# Mutations in a minibinder against a Novosphingobium MarR-family regulator

The target was a MarR-family transcriptional regulator from Novosphingobium.

Target sequence (possibly a single domain): MHRHRPELLPAPSRRIIMGMTKPAAITLLAWDRLLDAGARAMRAARRELKRAGLPPLEWYDILAAIDRRGPGRPRDLQAYLGIEQYNLSRLLSRMERAGLVTIMPCPGDARGQIVDLTPAGREQRAAMWPAYSTAIHHTMESRLDSDERIQLAGMLEKVA

Starting binder sequence: RPAITLARLVEAASNGDAEVFRRHGLDLERVARRAGYDSAEDLREAMQNGPEGVFRLNDVLSR

Predicted structure:
């Protein structure tokens, strides 16, 4: 049983602990720009998909994630996408009904599931790519030159 | 010569620039096959027609 009594002698002065923990001004600006650019990119992608009469961005994100990562548990897909499990379950059900994914029992866990793409799901993602790529062009390529895009990709890799 | 970044290798592959790979001790044809393509040209075509080739290449190079 550990005792939780505070030390009677003062700890050495810790200027690091007492110092500012706030980010530098330029770090705060970069953080703000990153979040804003991400939100604008998502809105552009939603707009282009809607203009083309295509499924919503959430369907694209799910199809793309499974295509890149392979078959897997909804829990792992949820963690990758940052979506609430309740919302992901609803989307997967609708997409299975549409024939785009399969949902199978997980081997060794009767309550678990494995999600994978169907051929139609792969084709649907491919059909959505031109509209999605238009959003990438308008948000990135029309505003940054080739060297800037390379630098940006490299910097973002460091913080991922 | 500075170390080449992953982003620059991905761009070089999208342009079919095998020389960039050779200068850094890499074989673009072998990398393409590891990414699941029969050749560097098949990889390049895939990269031009969708995101799959880009992401597969990135994943192979980051291992």
């Amino acid at each position: 049983m550990h005792r939780h009594r505070p030390e009677l002698l003062p700890a050495p002065s810790r200027r690091i602990i007492m110092g500012m923990t706030k980010p530098a001004a330029i770090t705060l600006l970069a953080w703000d720009r990153l979040l804003d650019a991400g939100a604008r990119a998502m809105r552009a992608a939603r707009r282009e998909l809607k203009r083309a009469g295509l499924p919503p961005l959430e369907w694209y994100d799910i199809l793309a994630a499974i295509d890149r990562r392979g078959p897997g548990r909804p829990r792992d897909l949820q963690a990758y996408l940052g979506i609430e499990q309740y919302n992901l379950s609803r989307l997967l059900s609708r997409m299975e009904r549409a024939g785009l994914v399969t949902i199978m029992p997980c081997p060794g866990d009767a309550r678990g599931q494995i999600v994978d793409l169907t051929p139609a799901g792969r084709e649907q993602r491919a059909a959505m790519w031109p509209a999605y790529s238009t959003a990438i062009h308008h948000t990135m390529e029309s505003r940054l030159d080739s060297d800037e895009r390379i630098q940006l990709a490299g910097m973002l890799e460091k913080v991922a | 010569r500075p170390a080449i970044t992953l982003a620059r290798l991905v761009e070089a592959a999208s342009n079919g620039d095998a020389e960039v790979f050779r200068r850094h001790g890499l074989d673009l044809e072998r990398v393409a096959r590891r990414a699941g393509y029969d050749s560097a040209e098949d990889l390049r075509e895939a990269m031009q027609n969708g995101p799959e080739g880009v992401f597969r290449l990135n994943d192979v190079l980051s291992r």

All structures and binding effects described here were computed rather than measured, and experiments might show otherwise.

Design 1. P51M replaced Pro51 in binder helix 5, which rested against target Arg125 and Trp129. The variant was predicted to bind more tightly than the starting design. Met51 kept the contact with Trp129 and exchanged Arg125 for target Tyr132, suggesting that a longer nonpolar side chain suited this aromatic patch. In helix 1, binder Ala3 also gained contacts with target Gly154 and Glu157, and binder Ile4 with target Ile150. P51M was carried forward.

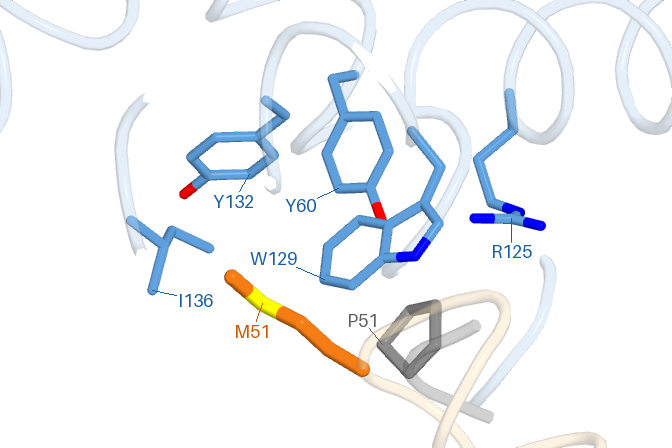
P51M with target Tyr60, Arg125, Trp129, Tyr132 and Ile136, showing the old side chain in gray, the new one in orange and target residues in blue. The close-ups each come from a single predicted structure, whose polar contacts are dashed; some don't hold up in repeat predictions, and the text doesn't count them.

Design 2. A3E put a carboxylate in place of binder Ala3, whose methyl group lay against target Gly154 and Glu157. With this mutation, binding was expected to be poorer than for the best design so far. Glu3 found no lasting partner, and binder Ile4 lost its contacts with target Ile150 and Gln151. Repulsion from Glu157 may have displaced this end of helix 1. Ala3 was retained.

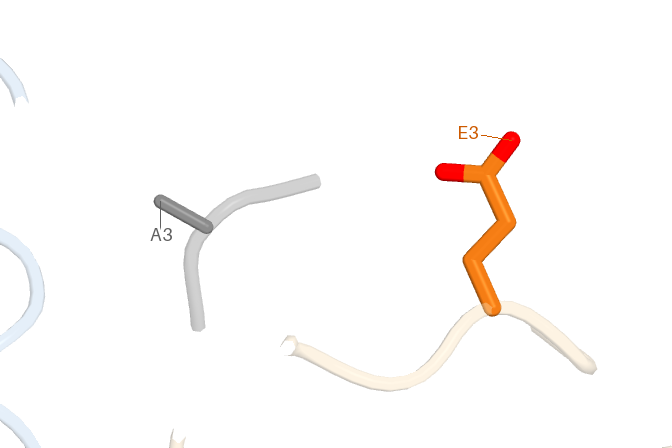
A3E, with the old binder superimposed on the new pose and no target residue near enough to be drawn.

Design 3. A3L placed a larger nonpolar side chain at the same position, beside target Gly154 and Glu157. Predicted binding held steady relative to the best design so far. Leu3 touched target Ile150 and Gly154, and binder Glu52 gained a salt bridge with target Arg68. However, binder Ile4 lost target Gln151, and binder Arg8 and Glu11 lost Ile150. The extra bulk seemed to redistribute contacts without net benefit, and the mutation was not adopted.

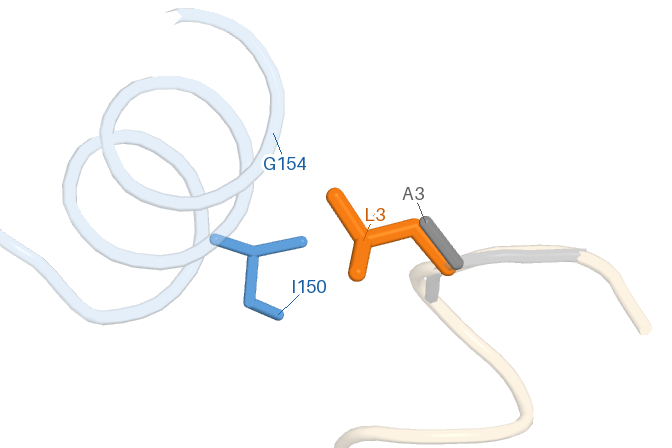
A3L with target Ile150 and Gly154, the old binder superimposed on the new pose.

Design 4. D59G removed the side chain of Asp59 in binder helix 5, which formed a salt bridge with target Arg68. Computed affinity for the target worsened. Gly59 made no persistent contact, and the hydrogen bond between binder Glu11 and target Ser146 also disappeared. Loss of the charge pair was the simplest explanation, although glycine also tends to destabilize helices. Asp59 was kept.

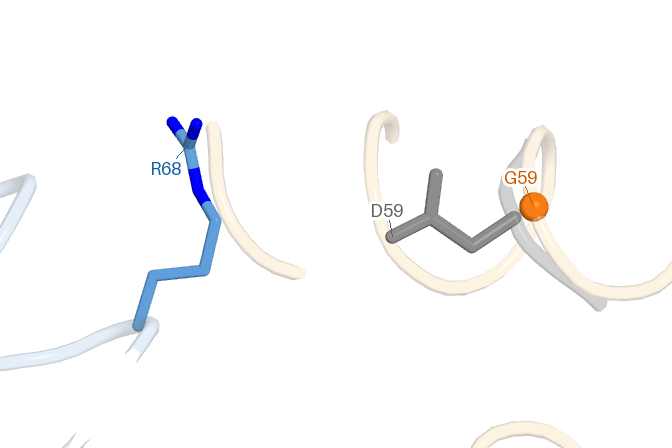
D59G beside target Arg68.

Design 5. D59W exchanged the same aspartate, the partner of target Arg68, for a large aromatic residue. Taken on its own, the mutation appeared to disfavor binding in the model. The binder could not be placed reliably, so no contacts could be assigned to Trp59. Because both a minimal and a bulky neutral residue fared worse than aspartate, the negative charge was probably what mattered here. The best design so far was unchanged.

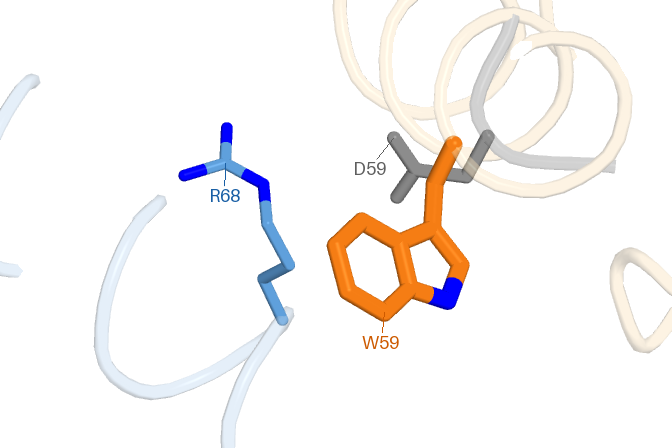
D59W beside target Arg68.

Design 6. E52W replaced Glu52 in binder helix 5, which lay against target Arg68 and, in the starting design, had been close to the like charge of target Asp67. Applied to the best design so far, it was predicted to disfavor binding strongly. No dependable bound arrangement emerged, leaving the cause uncertain. The indole ring may have been too large for the site, and a negative charge near Arg68 may have been useful despite Asp67. Glu52 was retained.

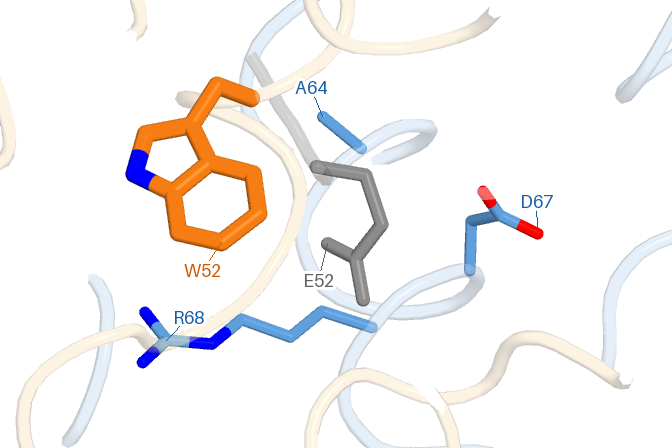
E52W superimposed on the earlier design's pose, with target Ala64, Asp67 and Arg68.

Design 7. G50M added a side chain to binder Gly50, a loop residue just before helix 5 that grazed target Tyr60, Arg125 and Trp129. The variant was predicted to bind far more loosely than the best design so far. Its position on the target was too uncertain to interpret. Glycine permits close approach and backbone angles that other residues adopt poorly, and either property could have been needed here. Gly50 stayed.

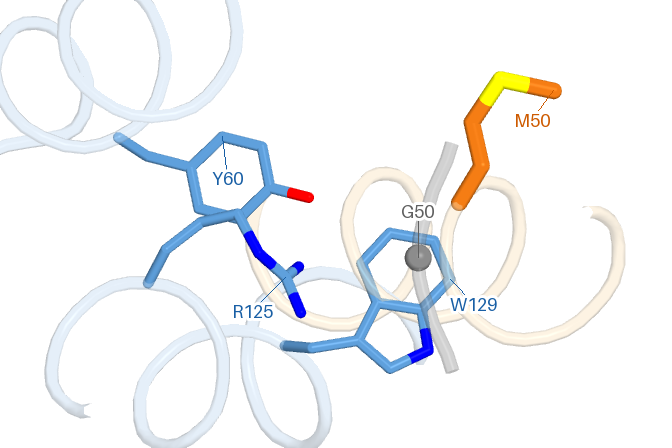
G50M superimposed on the earlier design's pose, with target Tyr60, Arg125 and Trp129.

Design 8. I4L moved the side-chain branch of Ile4 in binder helix 1, which contacted target Ile150 and Gln151. With this mutation, binding to the target was expected to be comparable. Leu4 touched the same residues, suggesting that the site accepted either shape of a similarly sized nonpolar group. Ile4 remained in the best design so far.

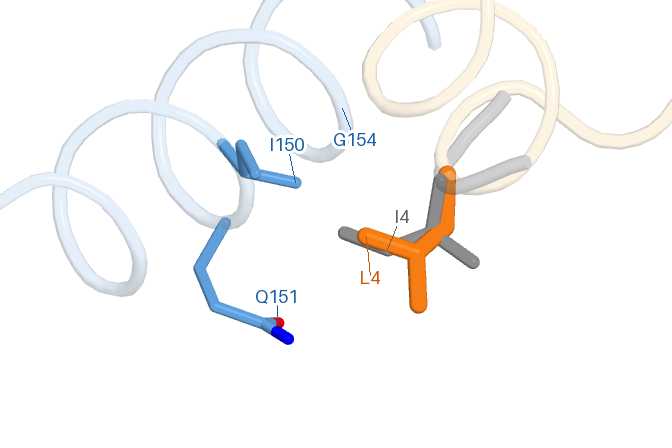
I4L with target Ile150, Gln151 and Gly154.

Design 9. R1D reversed the charge of the binder's N-terminal Arg1, which had no stable contact with the target. Predicted binding improved over the best design so far. Asp1 formed a salt bridge with target Lys158, and binder Ala3 also came to rest against that lysine. Binder Ile4 gained target Gly154 while losing Ile150. Replacing a potentially repulsive charge with a complementary one probably helped secure the start of helix 1. R1D was carried forward alongside P51M.

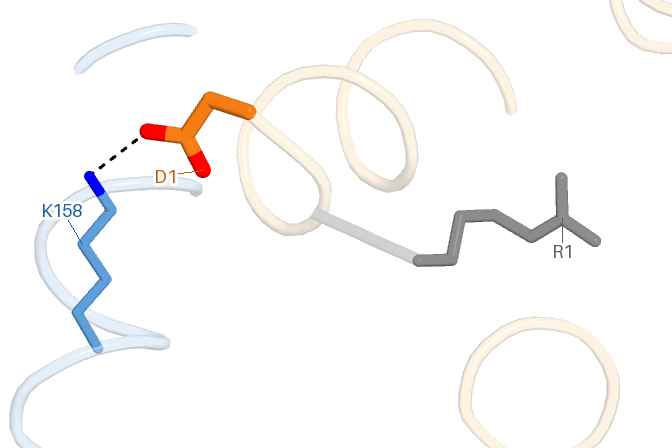
R1D with target Lys158, the old binder superimposed on the new pose.

Design 10. D1N converted binder Asp1, now paired with target Lys158, to its neutral amide. Modelled affinity for the target fell. Asn1 only brushed Lys158, and binder Ala3 lost its contact with that residue. Since asparagine and aspartate are nearly the same size, the comparison pointed to charge as the source of the benefit at this position. Asp1 was kept.

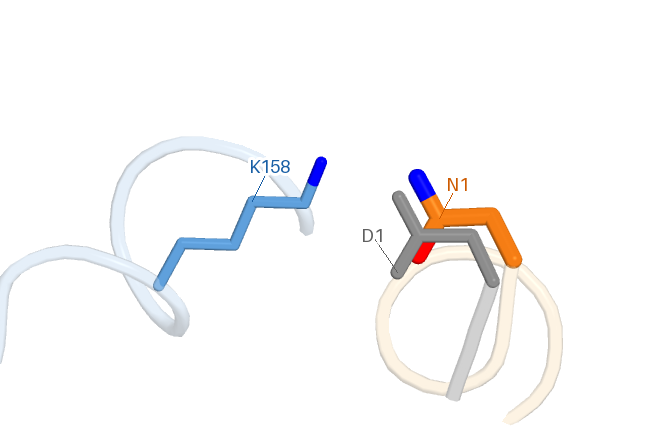
D1N beside target Lys158.

Design 11. F55M substituted a flexible side chain for the ring of Phe55 in binder helix 5, which at this stage made only marginal contact with target Arg68. Taken on its own, the mutation appeared neutral for predicted binding. Met55 settled against Arg68, binder Glu52 gained target Ala64, and binder Met51 traded target Tyr132 for Tyr60. These gains and losses may have cancelled, with methionine serving as an adequate nonpolar substitute. Phe55 was retained.

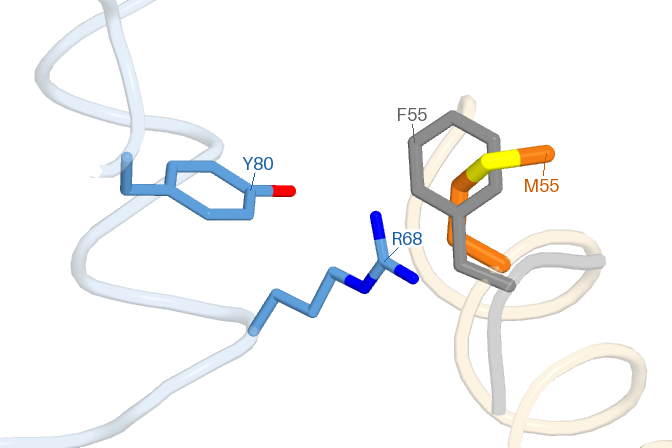
F55M with target Arg68 and Tyr80.

Design 12. G50I introduced a β-branched residue at binder Gly50, where the loop lightly touched target Tyr60, Arg125 and Trp129. Applied to the best design so far, it strongly disfavored computed binding. As with methionine, there was no trustworthy placement from which to read contacts. The similar results for a flexible and a branched side chain suggested that the difficulty lay in losing glycine itself. The mutation was discarded.

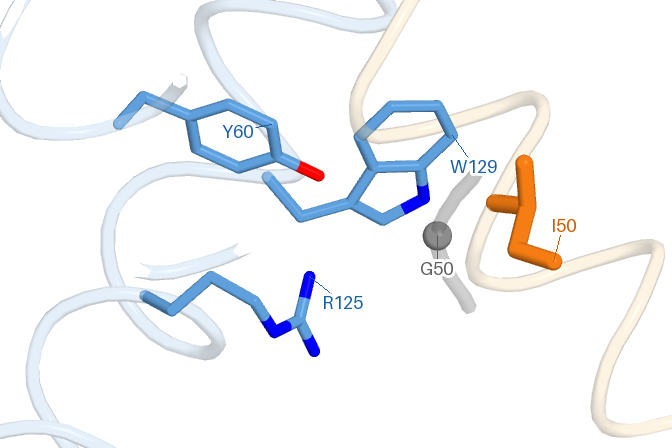
G50I superimposed on the earlier design's pose, with target Tyr60, Arg125 and Trp129.

Design 13. F55D put a negative charge in place of binder Phe55, at the edge of target Arg68. The variant was predicted to bind more loosely than the best design so far. This was despite Asp55 lying against Arg68 and forming a salt bridge with it, and binder Arg8 pairing with target Asp147. Binder Asn49 lost a backbone hydrogen bond to target Arg125, and binder Met51 lost target Tyr132. Those losses may have outweighed the new charge pairs, and another acid between binder Glu52 and Asp59 may have strained the helix. Phe55 stayed.

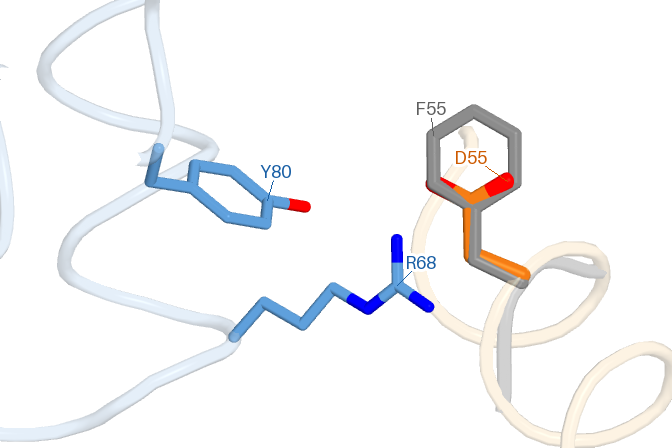
F55D with target Arg68 and Tyr80.

Design 14. I4N replaced binder Ile4, then in contact with target Gln151 and Gly154, with a polar residue. With this mutation, binding was expected to be poorer. Asn4 merely skimmed target Ile150, Gln151 and Gly154, and binder Glu11 lost its contact with Ile150. Together with the tolerance for leucine, this suggested that position 4 needed nonpolar bulk to sit closely against the target helix. Ile4 was kept.

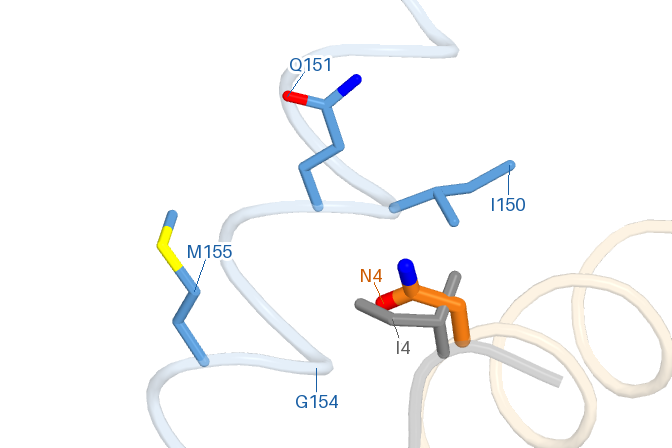
I4N with target Ile150, Gln151, Gly154 and Met155.

Design 15. M51F introduced an aromatic ring at binder Met51, which rested on target Trp129 and Tyr132. Computed affinity for the target improved. Phe51 preserved those contacts and also reached target Tyr60 and Ile136. Elsewhere, binder Arg8 gained a salt bridge with target Asp147, while binder Arg56 lost a hydrogen bond to the backbone of target Arg68. The progression from proline through methionine to phenylalanine was consistent with increasingly complete filling of a largely aromatic site. M51F was carried forward with R1D.

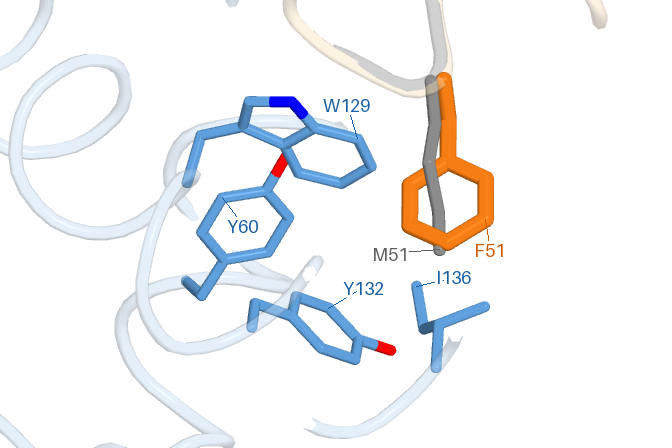
M51F with target Tyr60, Trp129, Tyr132 and Ile136.

Design 16. G50Y placed an aromatic residue at the neighboring binder Gly50, which made glancing contact with target Tyr60, Arg125 and Trp129. Taken on its own, the mutation appeared to weaken predicted binding greatly. The model gave no reliable complex, so contacts could not explain the result. Tyrosine thus behaved like methionine and isoleucine despite the nearby target rings, supporting the inference that this loop position lacked room or required a glycine conformation. Gly50 was retained.

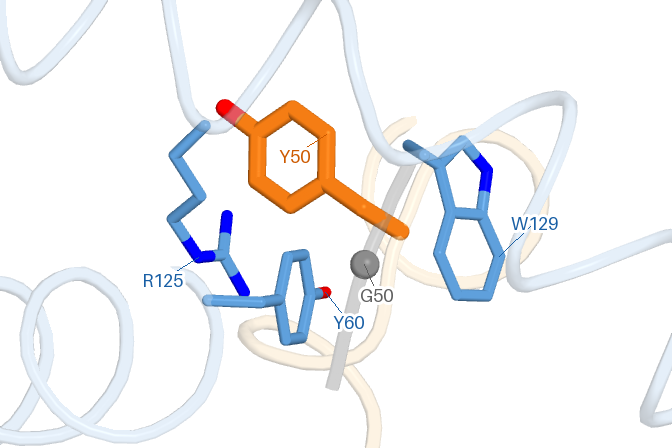
G50Y superimposed on the earlier design's pose, with target Tyr60, Arg125 and Trp129.

Design 17. L6R replaced Leu6 in binder helix 1, which had touched target Glu157 in the starting design but no longer made a consistent contact. Applied to the best design so far, it was predicted to favor binding. Arg6 formed a salt bridge with Glu157, probably because its long, positively charged side chain could both reach and complement the carboxylate. L6R was carried forward.

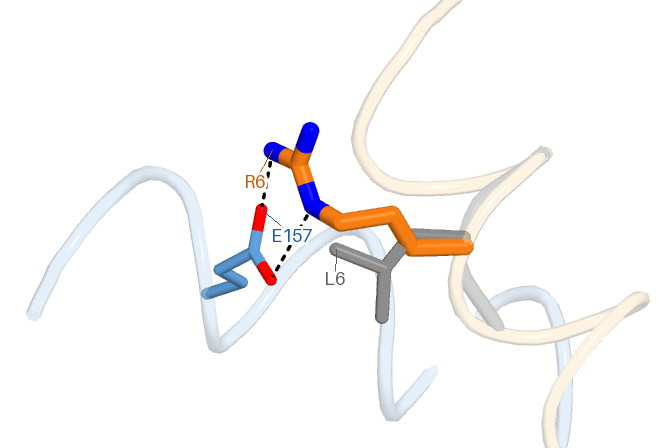
L6R beside target Glu157.

The best design overall was R1D/L6R/P51F relative to the starting sequence. It was predicted to bind far better than the starting design, and its interface was modelled with confidence.

Final binder sequence: DPAITRARLVEAASNGDAEVFRRHGLDLERVARRAGYDSAEDLREAMQNGFEGVFRLNDVLSR

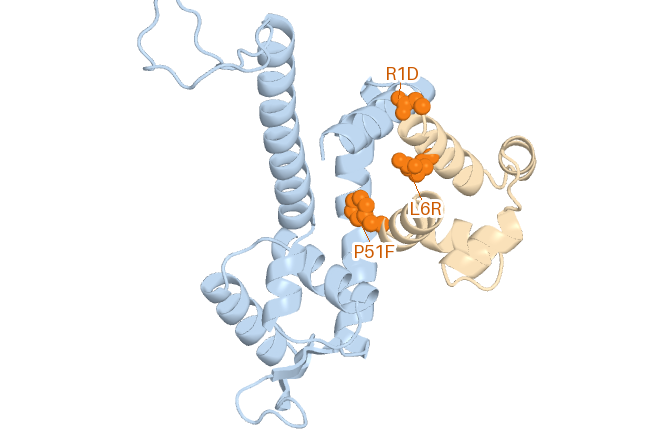
The final complex, with the target in pale blue, the binder in pale orange and the side chains changed by R1D/L6R/P51F as orange spheres.

Taken together, the predictions favored a large nonpolar residue at binder position 51, with phenylalanine the best of those tried, against target Tyr60, Trp129, Tyr132 and Ile136. They also favored glycine at position 50, close to the backbone hydrogen bonds from binder Gln48 and Asn49 to target Trp129 and Arg125, respectively. Around target Arg68, the preferred binder residues were the acidic Glu52 and Asp59, with phenylalanine or methionine between them at position 55.

At the binder's N-terminus and along helix 1, the predictions favored complementary charges around a nonpolar center. Binder Asp1 paired with target Lys158, and binder Arg6 with target Glu157, while alanine or leucine suited position 3 and isoleucine or leucine suited position 4. Binder Ala7, Arg8 and Glu11 lay against target Ile150, with Arg8 also pairing with target Asp147 and Glu11 hydrogen-bonding to target Ser146, although these positions were not varied.

The largest predicted penalties came from bulky residues at binder position 50 and tryptophan at position 52. The predictions also argued against removing the negative charge at position 1 or 59, placing an acid at position 3 or 55, and making position 4 polar.